User: How does this starting nanobody sit on its target, a bacterial dinitrogenase iron-molybdenum cofactor biosynthesis protein?

Target: MKVAVGVNDAGMIASHLGKTKIFLIFSKVGDEVSFVDRRVTDGQHTNHIIDDINDCDAVISGKIGAGMVESLKKINIEAVIQEDIADPFEAVESMKV

Starting nanobody: EVQLVESGGGVVQPGGSLRLSCAASGFTISDYDVYWYRQAAGIERELIASIILGSLTLYVDSVKGRFTISRDNSENTMYLQMNSLRAEDTGLYYCAALPYNKVVRHAADADYWGQGTLVTVSS

Expert: The structures and binding outcomes here are all computed predictions, and none is a measurement. Numbering runs sequentially along each chain, without an antibody numbering scheme.

The nanobody lies along the target's strand residues Glu32 to Val40. Binder Tyr59 in CDR2 and Val104 in CDR3 form backbone-to-backbone hydrogen bonds with target Phe35 and Val40, respectively. Binder Leu47, Ser50, Ile52 and Leu58 gather around target Phe35. Farther along, the interface turns polar: binder Asp33 forms a salt bridge with target Arg38, binder His106 and Ala107 hydrogen-bond to target Asp37, and binder Arg105 pairs with target Asp52.

User: How does the His106Glu mutant fare compared with the starting design?

Expert: It is predicted to fare far worse. Binder His106 hydrogen-bonds to target Asp37, and glutamate would put a negative charge beside that carboxylate. Repulsion is plausible, though the mutant has no reliable placement in which to check it.

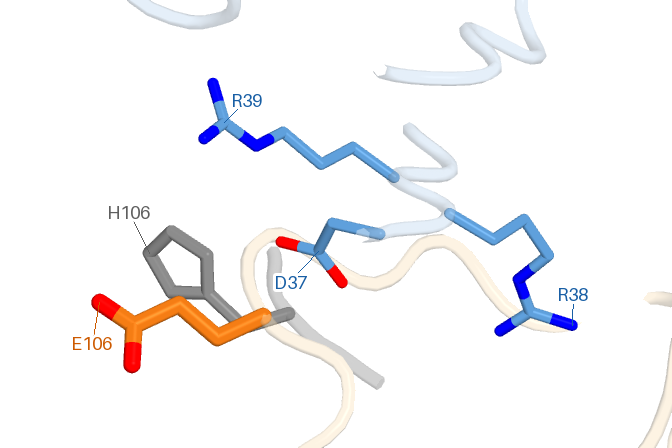
His106Glu overlaid on the earlier pose, with the old side chain gray, the new one orange, and target Asp37, Arg38 and Arg39 blue. Dashes in these pictures mark polar contacts in a single prediction; only those that persist from model to model count as bonds in the text.

User: True or false: relative to the running best, Tyr35Gln would favor binding.

Expert: False; it is expected to disfavor binding. Binder Tyr35, in CDR1, only grazes target Arg38, and the mutant's position is uncertain. So light a contact does not explain the loss, although the ring may help support neighboring binder residues.

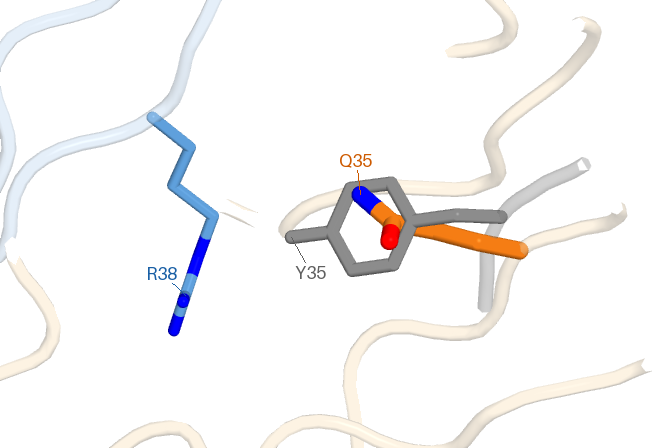
Tyr35Gln beside target Arg38.

User: What happens to binding if we go with Val103Leu?

Expert: Predicted binding gets weaker. Binder Val103, in CDR3, rests against target Val40, Thr41 and Asp42, where the strand runs into a loop. Leucine is also hydrophobic but reaches farther and branches differently, which may fit this spot poorly. Its own contacts remain unresolved.

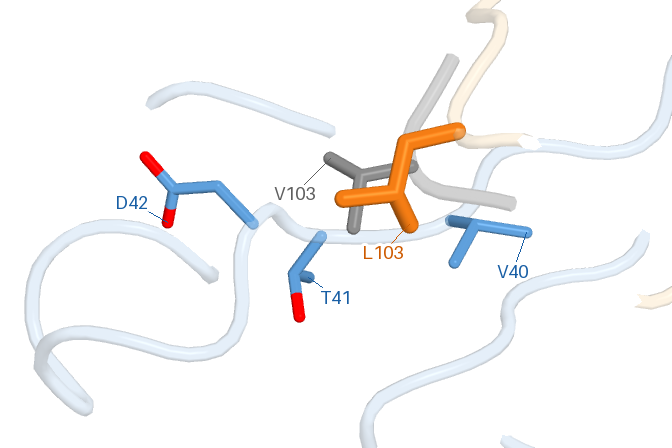
Val103Leu with target Val40, Thr41 and Asp42.

User: Does Lys102Trp improve complementarity at the interface?

Expert: No, modelled binding worsens. Binder Lys102 only brushes target Arg38 and Val40. A bulky indole may be harder to accommodate in CDR3 than a flexible, charged chain, but the mutant cannot be placed well enough to tell.

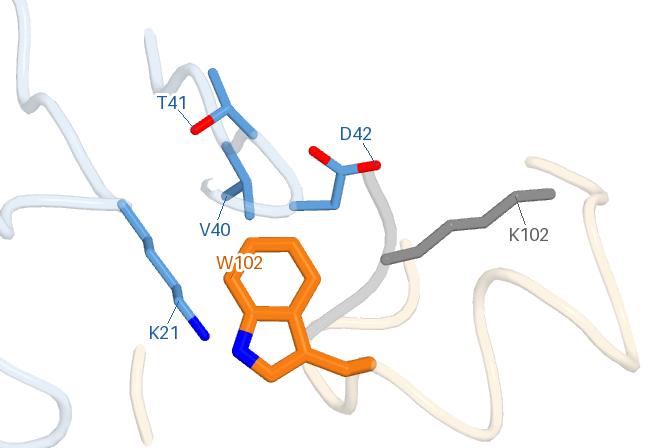
Lys102Trp overlaid on the earlier pose, with target Lys21, Val40, Thr41 and Asp42.

User: How does Leu58Met compare with the running best?

Expert: It fares worse in the prediction. Binder Leu58, in CDR2, nestles against target Phe26, Phe35 and Phe89. Methionine's contacts are uncertain; it keeps the hydrophobic character, so this aromatic patch may prefer leucine's branched, less flexible shape.

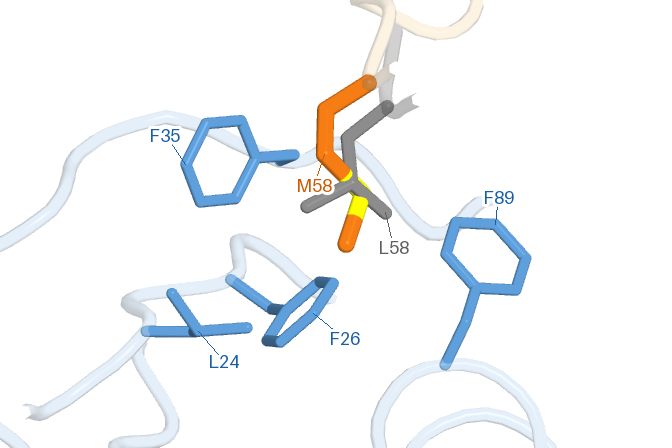
Leu58Met with target Leu24, Phe26, Phe35 and Phe89.

User: True or false: Val103Pro would favor binding to the target.

Expert: True, according to the prediction. Binder Pro103 meets the same target residues as valine did: Val40, Thr41 and Asp42. Proline restricts the backbone, so it may hold CDR3 in a shape that suits the hydrogen bond from neighboring Val104 to the target. This mutant becomes the running best.

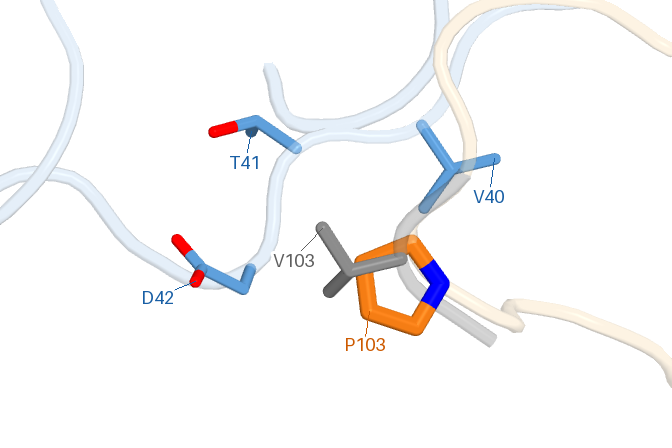
Val103Pro with target Val40, Thr41 and Asp42.

User: What happens if we add His106Arg?

Expert: Computed binding gets much weaker. Arginine might seem a natural replacement for binder His106 opposite target Asp37, yet the mutant finds no dependable orientation. It may be too long for that hydrogen bond, or be repelled by target Arg38 and Arg39.

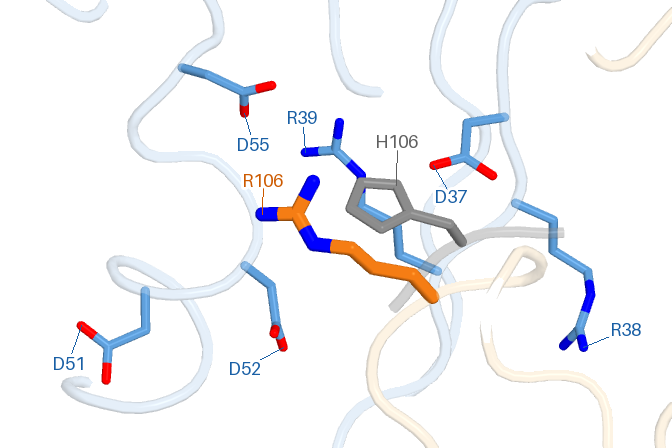
His106Arg with target Asp37, Arg38, Arg39, Asp51, Asp52 and Asp55.

User: Does Ile52Leu improve the fit with the target?

Expert: No, predicted binding worsens sharply. Binder Ile52, in CDR2, lies against target Leu24 and Phe35, whereas the leucine mutant has no well-defined interface. The two side chains are isomers, which suggests that the position of the branch matters here.

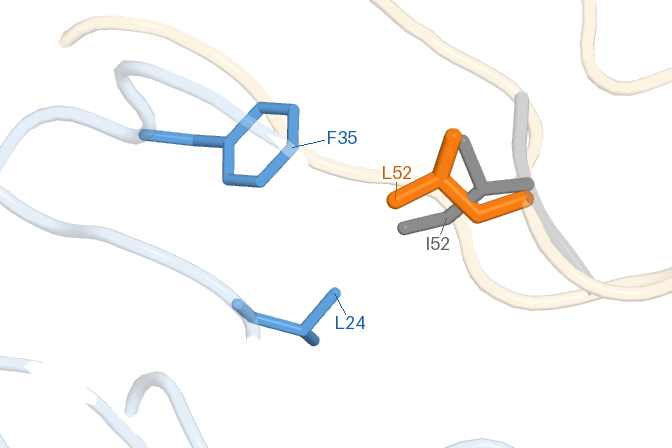
Ile52Leu with target Leu24 and Phe35.

User: Briefly, how does Leu98Val fare against the running best?

Expert: It is predicted to fare worse. Binder Leu98, in CDR3, leans on target Arg38, which the shorter valine scarcely reaches. Binder His106 gains contact with target Arg39, but two hydrogen bonds disappear: from the binder's Lys102 backbone to target Arg38, and from binder Arg105 to the target's Asp51 backbone. Shortening this side chain seems to disturb the wider loop.

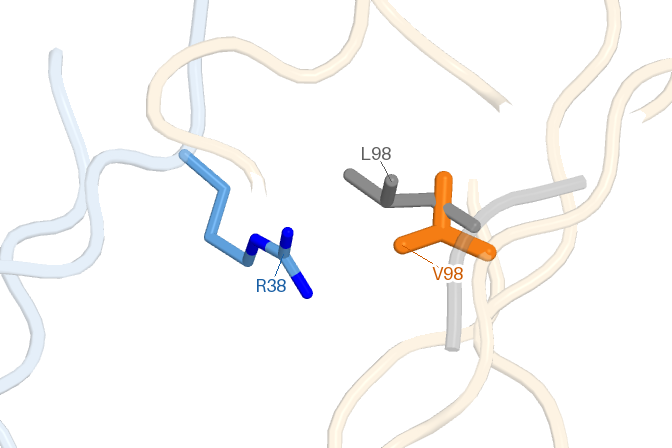
Leu98Val beside target Arg38.

User: True or false: Leu98Tyr would favor binding.

Expert: False; it is expected to disfavor binding strongly. Binder Leu98's contact with target Arg38 gives way to an uncertain arrangement, perhaps because the ring is too bulky. Taken with valine, this suggests that leucine is about the size the space allows.

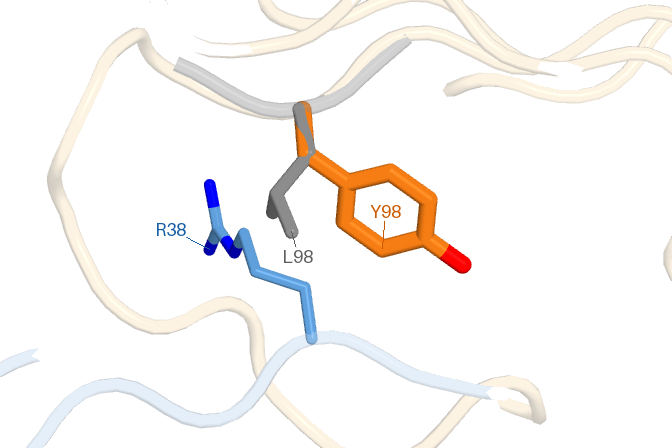
Leu98Tyr overlaid on the earlier pose, beside target Arg38.

User: What happens to binding with Ala107Asp?

Expert: It gets much weaker in the prediction. Binder Ala107, in CDR3, hydrogen-bonds through its backbone to target Asp37. The mutant's contacts are unclear, but aspartate would bring a second carboxylate close to that target residue, and the two probably repel.

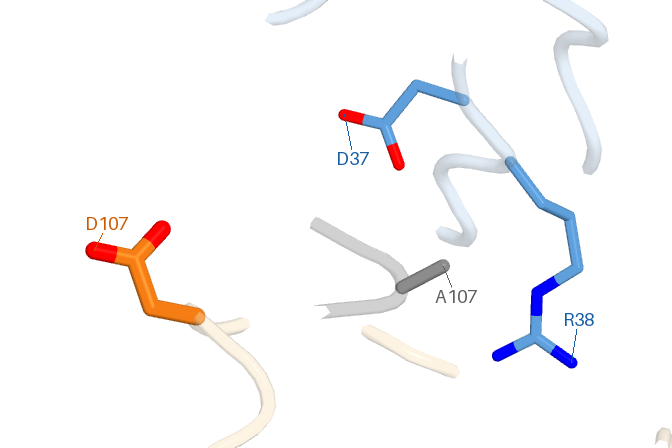
Ala107Asp overlaid on the earlier pose, with target Asp37 and Arg38.

User: Does Arg105Gln improve complementarity?

Expert: No, modelled binding worsens greatly. In the running best, binder Arg105 lies against target Arg39 despite their like charges, hydrogen-bonds to the target's Asp51 backbone and forms a salt bridge with target Asp55. Glutamine is shorter and neutral, so it cannot supply that bridge, which may be why no clear binding mode emerges.

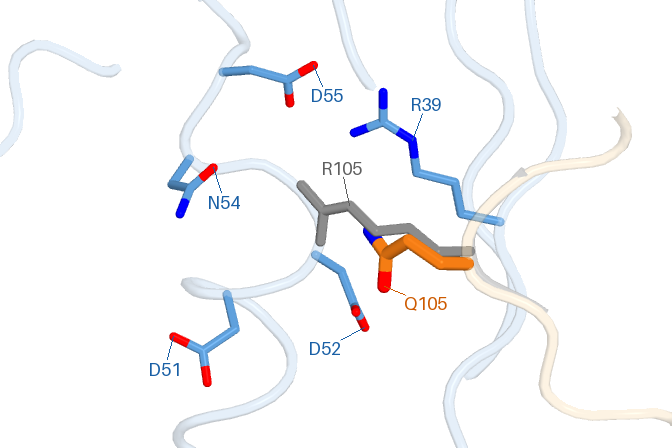
Arg105Gln with target Arg39, Asp51, Asp52, Asn54 and Asp55.

User: Could you describe how His106Gln fares?

Expert: It is predicted to fare far worse, with no trustworthy placement. Glutamine can form hydrogen bonds, yet it does not stand in for binder His106 opposite target Asp37. Since acidic, basic and neutral replacements all lose, histidine's ring geometry probably matters beyond charge alone.

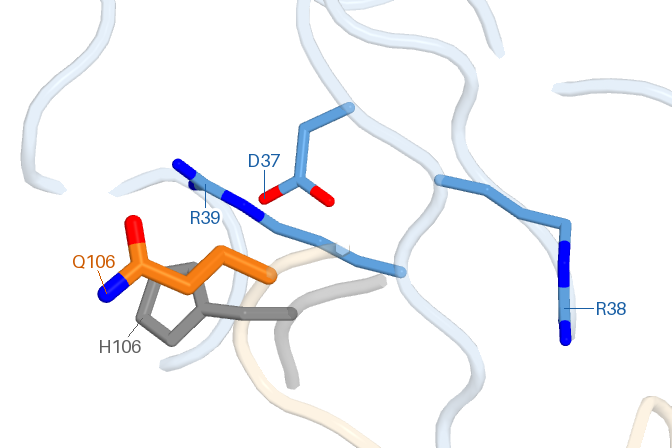
His106Gln with target Asp37, Arg38 and Arg39.

User: True or false: relative to the running best, Asn101Phe would favor binding.

Expert: True; predicted binding improves. Binder Asn101, in CDR3, only skims target Asp9, Ile22, Arg38 and Val40. Phenylalanine settles against target Asp9 and Ile22, plausibly burying more nonpolar surface, although binder Ile52 loses its contact with target Leu24. Phe101 is carried forward with Pro103.

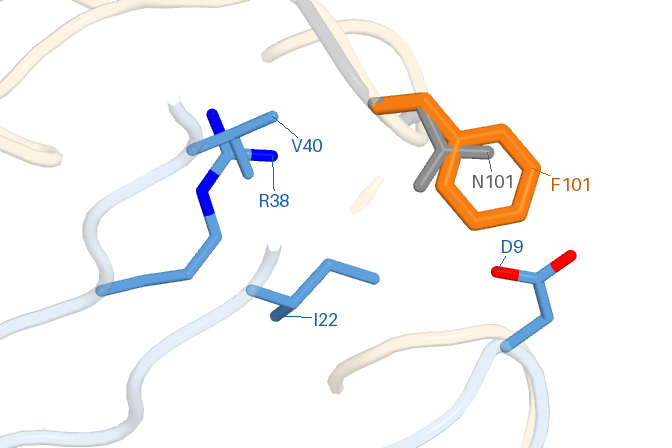
Asn101Phe with target Asp9, Ile22, Arg38 and Val40.

User: What happens if we go with Arg105Glu?

Expert: Computed binding gets far weaker. Binder Arg105 now hydrogen-bonds to target Asn54 as well as engaging target Arg39, Asp51 and Asp55. Glutamate's position is unresolved, but it would face an acidic patch. As with glutamine, losing arginine's reach and charge seems to outweigh any relief of repulsion from target Arg39.

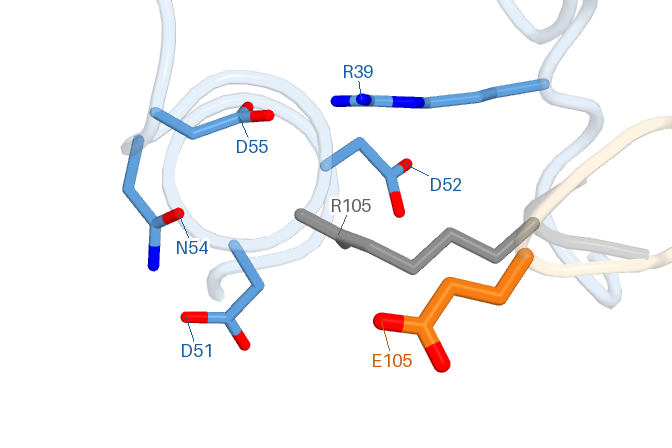
Arg105Glu with target Arg39, Asp51, Asp52, Asn54 and Asp55.

User: Does Leu56Phe improve complementarity with the target?

Expert: No, predicted binding becomes much worse. Binder Leu56, in CDR2, touches Gly11 in a target loop, and phenylalanine spreads across target Ala10, Gly11 and Met12. Those added contacts do not explain the drop, but they show that touching more of the target need not help.

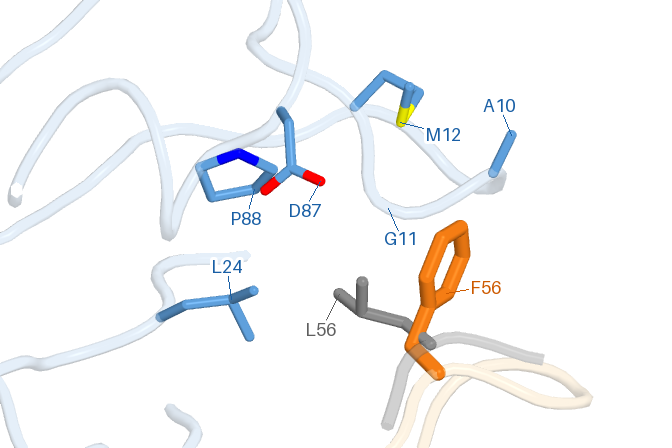
Leu56Phe with target Ala10, Gly11, Met12, Leu24, Asp87 and Pro88.

User: How does Pro99Arg fare compared with the running best?

Expert: It is predicted to fare better. At this CDR3 position, proline and arginine both make only glancing contact with target Arg38, so contacts leave the gain unexplained. A freer backbone or added positive charge near an acid-rich target might contribute. Arg99 joins Phe101 and Pro103 in the running best.

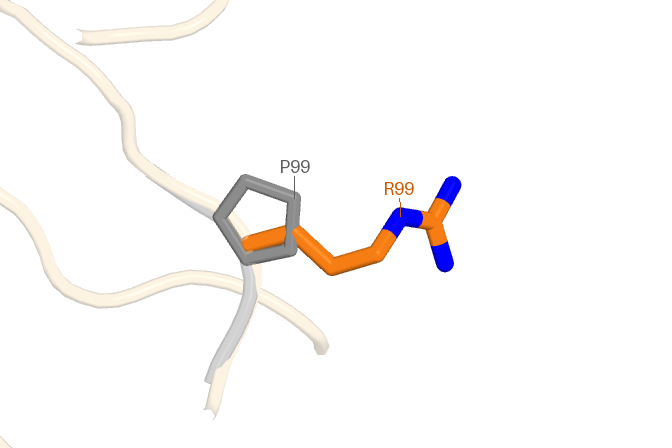
Pro99Arg, with no target residue close enough to be drawn.

User: True or false: Tyr35Lys would favor binding.

Expert: False; it is expected to disfavor binding heavily. Binder Tyr35 sits just within reach of target Arg38, and the mutant cannot be positioned reliably. Losing the ring may hurt as it seems to with glutamine, with a positive charge near that arginine possibly adding to the cost.

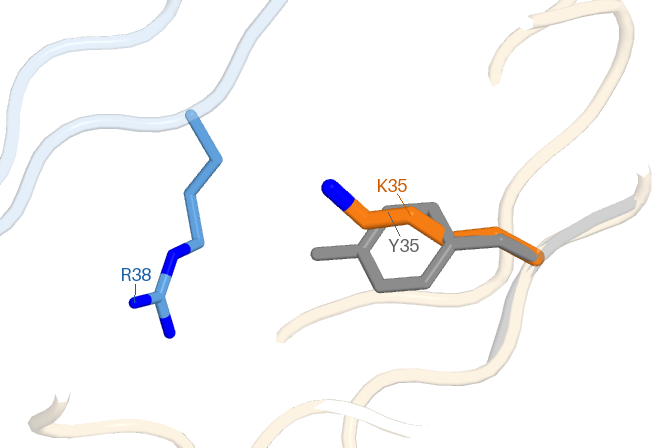
Tyr35Lys overlaid on the earlier pose, beside target Arg38.

User: What does Leu58Arg do to binding?

Expert: Modelled binding gets much weaker, and the interface becomes uncertain. Binder Leu58 rests against target Phe26 and Phe35 in the running best. Arginine, like methionine, gives up leucine's compact shape, and it would probably also push a charge into this hydrophobic patch.

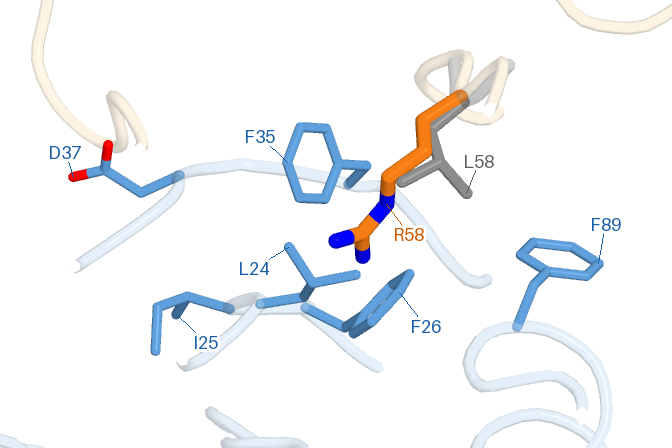
Leu58Arg overlaid on the earlier pose, with target Leu24, Ile25, Phe26, Phe35, Asp37 and Phe89.

User: Which design ranks highest overall?

Expert: The nanobody carrying Pro99Arg, Asn101Phe and Val103Pro. It is predicted to bind far better than the starting design, and its interface is modelled with confidence.

Its sequence is: EVQLVESGGGVVQPGGSLRLSCAASGFTISDYDVYWYRQAAGIERELIASIILGSLTLYVDSVKGRFTISRDNSENTMYLQMNSLRAEDTGLYYCAALRYFKPVRHAADADYWGQGTLVTVSS

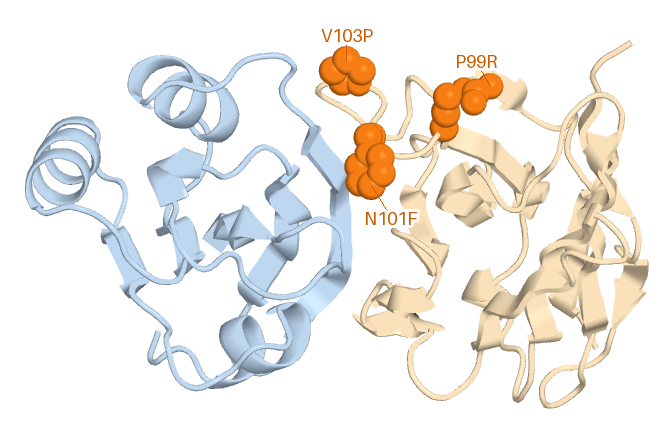
The whole final complex, with the target pale blue, the binder pale orange, and the side chains that differ from the start as orange spheres.

User: What does this target want from a binder?

Expert: The predictions favor a binder that follows the target's strand, with backbone hydrogen bonds from binder Tyr59 and Val104. Around target Phe26 and Phe35, they favor branched hydrophobic side chains of a particular shape, namely binder Ile52 and Leu58, where even conservative swaps lose ground.

In the polar region, they favor binder His106 and a small, uncharged Ala107 at target Asp37, and binder Arg105 reaching target Asp51, Asn54 and Asp55. Target Arg38 is served by the binder's medium-sized Leu98, with Tyr35 nearby and a salt bridge from Asp33, which no mutant tests. Elsewhere in CDR3, the preferences are an aromatic Phe101 against target Ile22, a rigid Pro103 against target Val40 and, for unclear reasons, Arg99.

On the binder, the predictions argue against acidic residues at positions 105 to 107, positive charge at 35 or 58, and large aromatic rings at 56, 98 or 102.